Biochemist: What are the target and the starting design?

Structural biologist: The target is the DNA-binding protein HU, from the Terrabacteria group: MNKAEIITAIADELMLTKRSVEEIINLFCDTVIETLAKGEEVKLTGFGTFQTRERKERRGVSPQTGAEIVIPSGRTIVFKPSKLLKEKVQ

The starting design is a 68-residue minibinder: SHKKLALLFKLMPAIHYKLQERLIREEFKEAGITDEALIQQVIQEEFEEHMREVASVAKAIRELARNQ

Modelled complex:
Amino acid sequence: MNKAEIITAIADELMLTKRSVEEIINLFCDTVIETLAKGEEVKLTGFGTFQTRERKERRGVSPQTGAEIVIPSGRTIVFKPSKLLKEKVQ
Amino acid sequence: SHKKLALLFKLMPAIHYKLQERLIREEFKEAGITDEALIQQVIQEEFEEHMREVASVAKAIRELARNQ
């Protein structure tokens, strides 16, 4: 099931337009990234926690030029499902 | 209730991809790197690593559920 099929299923279930569901998802994503950028976690009780881990600087090779370049340090998005969510899925 | 949670789970790969892409693009922009092919490669590598982690967890959950 791809993103579009999931959005359709949510829209049908909630009796909302697909556009409204997309806007809600986009706002959710914006809010999550803004919170993580501050160094804070996003904890959704009963569902899980969004957090970041450090991604260290490393060397890479440009696919286009073949030149060695430095891939900058950054952050990796990690989602940790809650115990409750794991129990509900079982 | 279970259907709603399953839909949210199925949406998580797309949400993760969007979040990770945004972070990577900002990090590369700050570093002054504009090589789009490299940016896409890094985005794809991070997404594939995430999907491997998710698949391992999902497999374990499915195996537990089969004994119901």
């Amino acid at each position: 099931m791809n993103k579009a099929e999931i959005i359709t299923a949510i829209a049908d279930e909630l009796m909302l337009t697909k556009r409204s569901v997309e806007e809600i998802i986009n706002l959710f994503c914006d809010t999550v990234i803004e919170t993580l950028a501050k160094g804070e976690e996003v904890k959704l009780t009963g569902f899980g926690t969004f957090q970041t881990r450090e991604r260290k600087e490393r060397r890479g090779v440009s696919p286009q030029t073949g030149a060695e370049i430095v891939i900058p340090s950054g952050r990796t998005i990690v989602f940790k499902p809650s115990k409750l969510l794991k129990e509900k899925v079982q | 209730s279970h259907k709603k949670l399953a839909l949210l789970f199925k949406l998580m790969p797309a949400i993760h991809y969007k979040l990770q892409e945004r972070l990577i693009r900002e990090e590369f922009k700050e570093a002054g790197i504009t090589d789009e092919a490299l940016i896409q490669q890094v985005i794809q590598e991070e997404f594939e690593e995430h999907m491997r982690e998710v698949a391992s967890v999902a497999k374990a959950i499915r195996e537990l559920a089969r004994n119901q």

Every structure and outcome here is a model's prediction, untested by experiment.

Biochemist: How does the binder sit?

Structural biologist: It has two helices. The first lies across the target's helices and the aromatic side chains of target Phe47, Phe50 and Phe79, then follows the strand around target Ile77. The connecting loop and the start of the second helix meet the target's arm, around Pro63 and Ile71. Each step is compared with the reference, meaning the best design so far.

Biochemist: In the second helix, Glu46 rests against target Arg55 and hydrogen-bonds to target Thr76. Should Glu46Trp be considered a gain-of-binding variant?

Structural biologist: No, it is predicted to lose binding. Tryptophan only grazes target Thr76 and Ile77, and the hydrogen bond is gone. A bulky ring seems a poor substitute for a carboxylate in this polar spot.

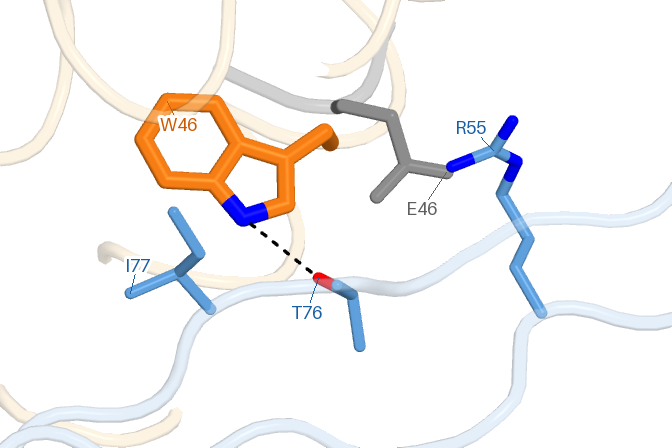
Glu46Trp beside target Arg55, Thr76 and Ile77, with the old side chain gray, the new one orange and target residues blue. Each close-up shows one of several predicted models, with close polar atoms joined by dashes; the text follows the consensus of the predictions, so the two can differ.

Biochemist: Ala14, in the first helix, touches target Lys3. Is Ala14Val likely to strengthen binding?

Structural biologist: Yes, that is the prediction, and it becomes the reference. Valine keeps that contact, while binder Ala60 and Leu64 now reach target Val89. The larger side chain may fit more snugly against the lysine's hydrocarbon stem.

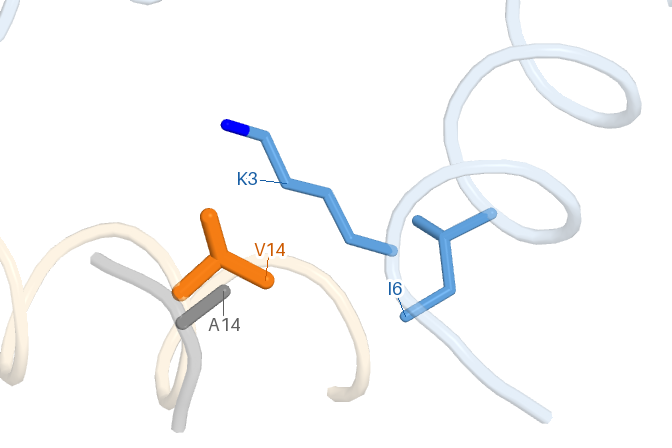
Ala14Val with target Lys3 and Ile6.

Biochemist: Leu7 lies against target Ala9, and Leu64, late in the second helix, against target Val89. Does Leu7Lys with Leu64Phe hurt binding?

Structural biologist: Yes, the pair is predicted to hurt. Lys7 forms a salt bridge with target Glu13, but binder Lys4 loses its own, and Phe64 finds no lasting partner. Perhaps one bridge merely displaces another while nonpolar packing suffers, though neither replacement can be blamed alone.

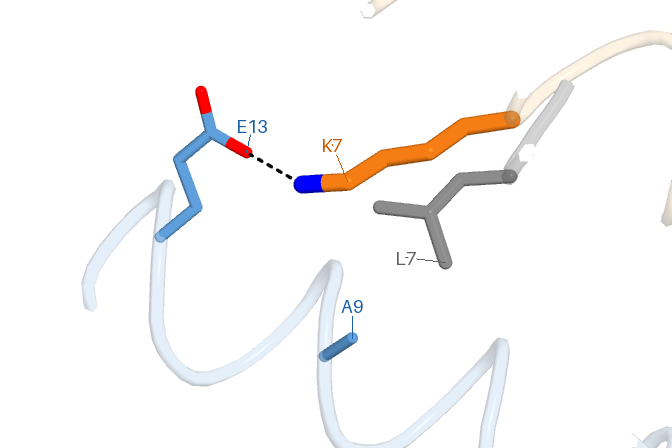
Leu7Lys with target Ala9 and Glu13.

Biochemist: Glu46 still hydrogen-bonds to target Thr76. Does the shorter Glu46Asp count as a gain in binding?

Structural biologist: No, it is a predicted loss. Aspartate barely reaches the threonine, and binder Gln20 stops packing against target Ile77. The charge is unchanged, so length may matter.

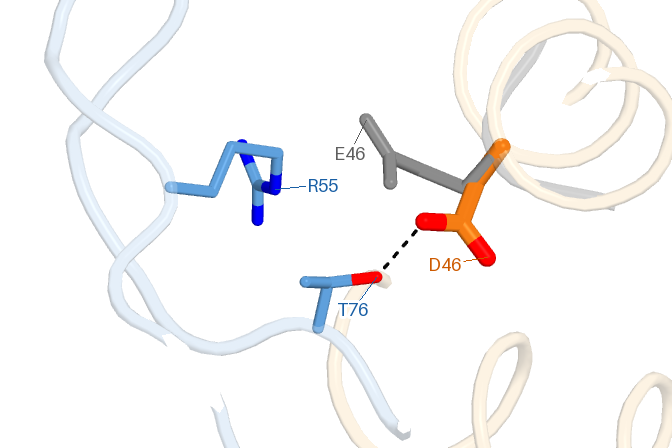
Glu46Asp with target Arg55 and Thr76.

Biochemist: Glu27, late in the first helix, forms a salt bridge with target Arg55, touches target Gly74 and hydrogen-bonds to the backbone of target Arg75. Is Glu27Gln predicted to strengthen binding?

Structural biologist: No, it is predicted to weaken it. Glutamine keeps the glycine contact and the hydrogen bond, but a neutral amide cannot form the salt bridge. With the shape nearly identical, charge is the likely cause.

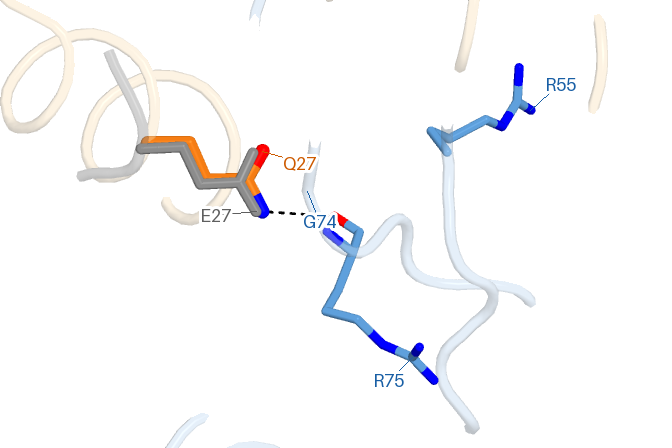
Glu27Gln with target Arg55, Gly74 and Arg75.

Biochemist: Near the binder's N-terminus, His2 has no persistent contact and Leu8 sits on target Phe47. Do His2Phe and Leu8Glu together hurt binding?

Structural biologist: Yes, badly, in the prediction. Phe2 just brushes target Lys88, and Glu8 remains against Phe47. Holding a carboxylate against a nonpolar ring is plausibly costly, although this step doesn't separate the two effects.

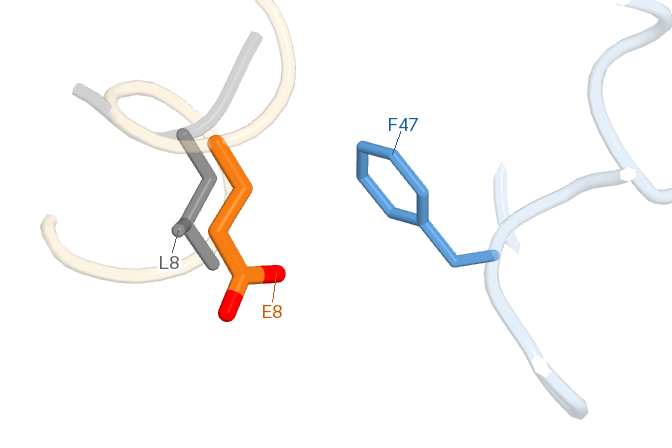
Leu8Glu with target Phe47.

Biochemist: Asp35, in the loop, hydrogen-bonds to target Ser62 and touches target Gln64. Glu45, in the second helix, pairs with target Arg58. Should Asp35Arg with Glu45Phe be considered a gain?

Structural biologist: No, modelled binding falls. Arg35 has no stable contact, and Phe45 trades the salt bridge for packing on target Ile71. Removing two acids and adding a base probably suits this arginine-rich region poorly.

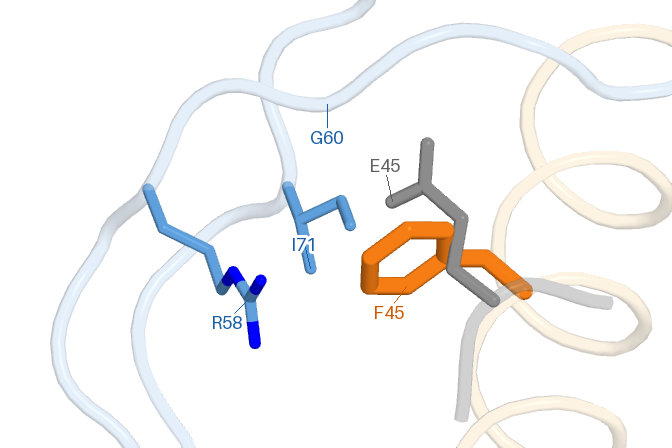
Glu45Phe with target Arg58, Gly60 and Ile71.

Biochemist: Ile15, midway along the first helix, nestles against target Phe28, Cys29 and Phe50. Is Ile15Met likely to strengthen binding?

Structural biologist: No, it is expected to weaken it. Of those partners, methionine keeps only Phe28. Both side chains are hydrophobic, so the branched isoleucine presumably fills this pocket better than a flexible, unbranched chain.

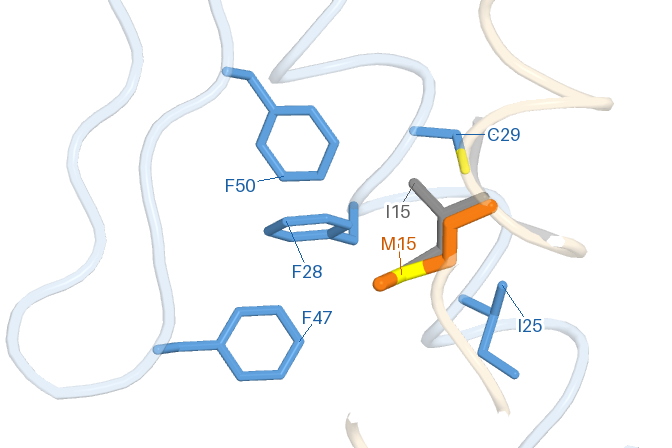
Ile15Met with target Ile25, Phe28, Cys29, Phe47 and Phe50.

Biochemist: Ser56, in the second helix, makes no regular contact with the target. Does Ser56Pro hurt binding?

Structural biologist: No, it is predicted to help, and it joins Val14 in the reference. Proline doesn't engage the target either, and the contacts offer no explanation. Proline can bend a helix, but any benefit from that is conjecture.

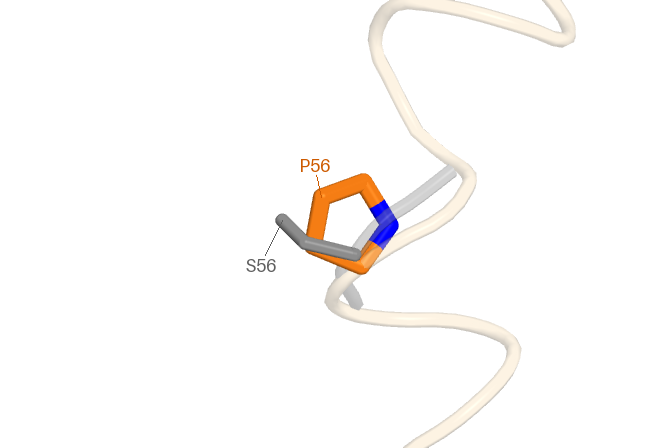
Ser56Pro, with no target residue close enough to be drawn.

Biochemist: In this reference too, Glu46 hydrogen-bonds to target Thr76. Is Glu46Asp a gain-of-binding variant here?

Structural biologist: No, it again loses predicted binding. This time aspartate keeps the hydrogen bond, so losing that bond cannot be the whole explanation. In both cases binder Gln20 stops packing on target Ile77, suggesting that the shorter acid subtly alters the fit along this strand.

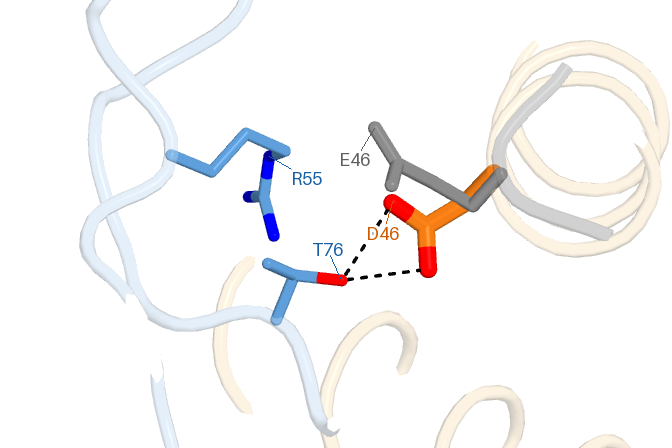
Glu46Asp in the Pro56 design, with target Arg55 and Thr76.

Biochemist: Leu5, early in the first helix, leans on target Leu85. Is Leu5Pro likely to tighten binding?

Structural biologist: No, it is predicted to weaken it greatly. Proline makes only glancing contact with target Phe47, Leu85 and Lys88. It lacks leucine's reach and, having no backbone NH, may also disturb a helix that lies directly on the target.

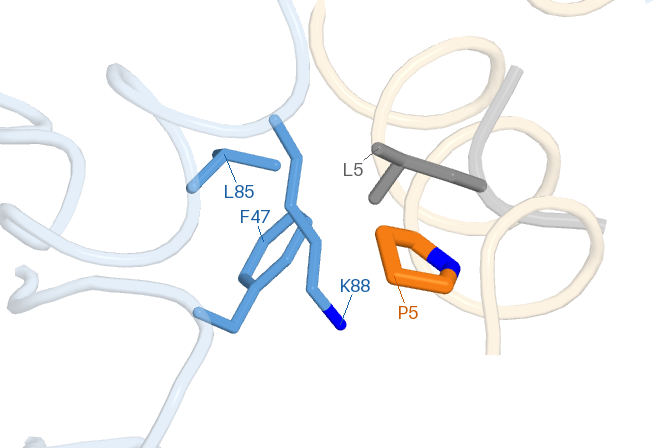
Leu5Pro with target Phe47, Leu85 and Lys88, the old binder laid onto the new pose.

Biochemist: Glu27 still engages target Arg55, Gly74 and Arg75, and Leu64 touches target Val89. Does Glu27Asn with Leu64Asp hurt binding?

Structural biologist: Yes, the predicted loss is large. Asn27 keeps the Gly74 and Arg75 contacts but not the salt bridge, and Asp64 leaves the valine. Binder Glu46 and Glu49 pair with Arg55 instead, apparently without compensating. Either replacement, or both, could be responsible.

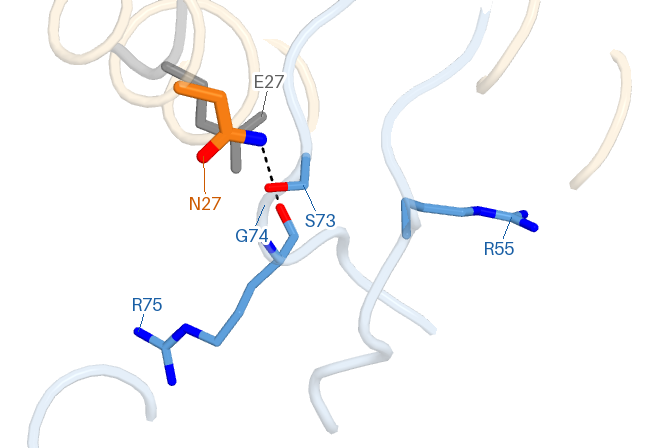
Glu27Asn with target Arg55, Ser73, Gly74 and Arg75.

Biochemist: In the first helix, Leu11 contacts target Ile6, Ile10 and Ile25, while Leu23 contacts target Ile33, Arg75 and Ile77. Should Leu11Val with Leu23Lys be considered a gain?

Structural biologist: No, computed binding drops sharply. Val11 no longer reaches Ile25, and Lys23 keeps only Arg75, a like charge. Thinner hydrophobic packing at both sites is the likely cost, in unknown proportions.

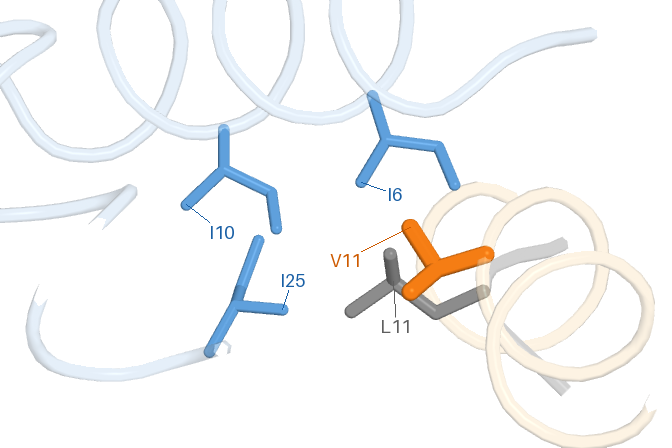
Leu11Val with target Ile6, Ile10 and Ile25.

Biochemist: Leu8 has no consistent contact in the current reference, and the binder's loop residue Ile33 touches target Pro72. Are Leu8Val and Ile33Val together likely to strengthen binding?

Structural biologist: Yes, they are expected to, and both enter the reference. Val8 settles on target Phe47, and Val33 shifts to target Ile69, which binder Asp35 now touches too. Smaller nonpolar side chains may seat more comfortably, but the credit belongs to the pair.

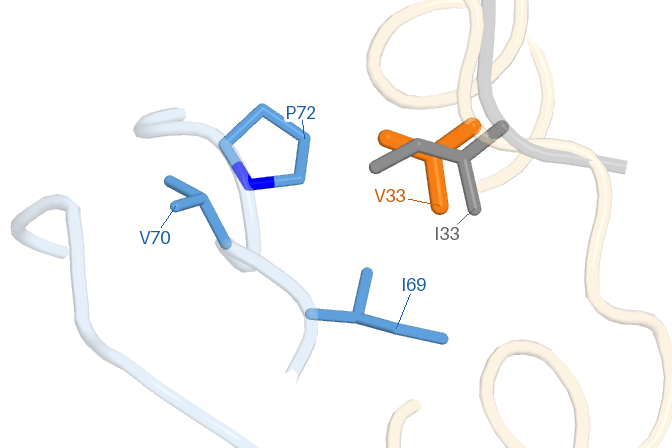
Ile33Val with target Ile69, Val70 and Pro72.

Biochemist: Along the first helix, Lys10 lies against target Met1 and Ile6, and Glu26 has no firm contact. Does Lys10Arg with Glu26Arg hurt binding?

Structural biologist: No, predicted binding is essentially unchanged, so the reference stays. Arg10 keeps the same partners, and Arg26 only skims target Ala37. Arginine's stem can probably do the packing that lysine's does, while position 26 remains peripheral.

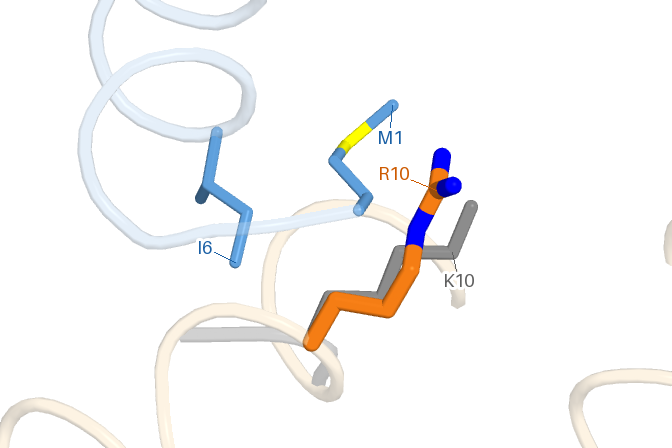
Lys10Arg with target Met1 and Ile6.

Biochemist: Glu27 retains its bridge to target Arg55 and its contacts with target Gly74 and Arg75. Is the nonpolar Glu27Leu a gain-of-binding variant?

Structural biologist: No, it is expected to lose binding. Leucine lies along target Pro72, Ser73 and Gly74 but gives up both the bridge and the hydrogen bond. Binder Glu46 and Glu49 again take over Arg55. Glutamine, asparagine and leucine all lack the charge, which points to a need for an acid here.

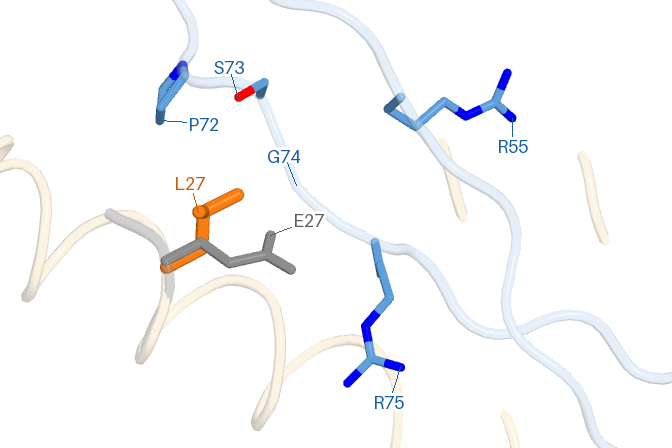
Glu27Leu with target Arg55, Pro72, Ser73, Gly74 and Arg75.

Biochemist: At the start of the second helix, Ala37 touches target Pro63, and Leu38 touches target Pro63, Ile69 and Ile71. Is Ala37Ile with Leu38Tyr likely to strengthen binding?

Structural biologist: No, modelled binding weakens considerably. Ile37 holds no contact, and Tyr38 exchanges the leucine's packing for a hydrogen bond to the backbone of target Val70. Their combined bulk may prevent a close fit against the arm.

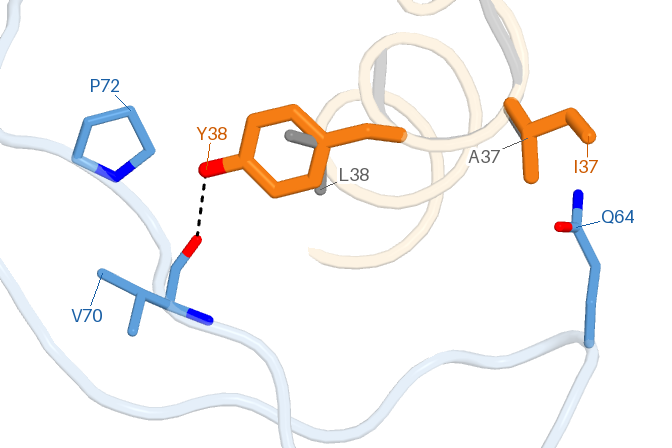
Leu38Tyr and Ala37Ile with target Gln64, Val70 and Pro72, the old binder laid onto the new pose.

Biochemist: Which design comes out best overall?

Structural biologist: The one carrying Leu8Val, Ala14Val, Ile33Val and Ser56Pro. It is predicted to bind far better than the start, with a confidently modelled interface. Its sequence is: SHKKLALVFKLMPVIHYKLQERLIREEFKEAGVTDEALIQQVIQEEFEEHMREVAPVAKAIRELARNQ

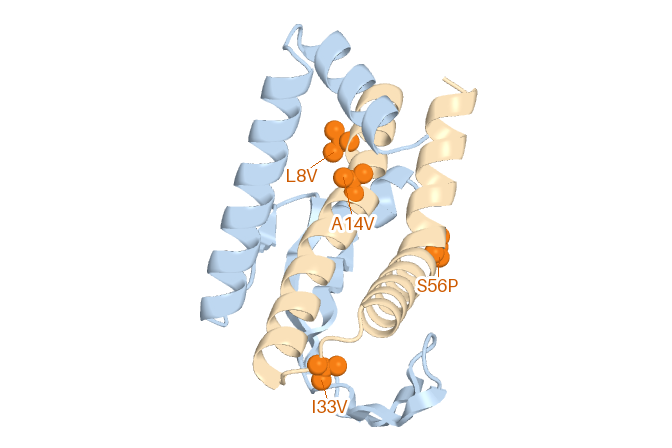
The whole final complex, with the target pale blue, the binder pale orange and the side chains that differ from the start as orange spheres.

Biochemist: So what does this target want from a binder?

Structural biologist: The predictions favor a hydrophobic face on the first helix. Binder Leu5, Val8, Phe9, Leu11, Met12, Ile15, Leu19 and Leu23 cover the target's aromatic and aliphatic surface, with Val14 beside target Lys3. Binder His16 and Gln20 hydrogen-bond to the backbone around target Ile77, though they, like Phe9, Met12 and Leu19, are never varied. Modestly sized nonpolar residues at binder positions 33, 37 and 38 suit the arm, and Leu64 rests on target Val89.

Around that packing, the predictions favor acids: Glu27 for target Arg55, full-length Glu46 near target Thr76 and, on the evidence of a paired step, Asp35 and Glu45 for target Ser62 and Arg58. Pro56 is favored for reasons the contacts don't reveal, and positions 10 and 26 appear to tolerate arginine together.

They argue against neutralizing Glu27, shortening or enlarging Glu46, and putting proline at position 5 or methionine at 15. Less certainly, since those replacements come in pairs, they also discourage charges on the hydrophobic face and extra bulk against the arm.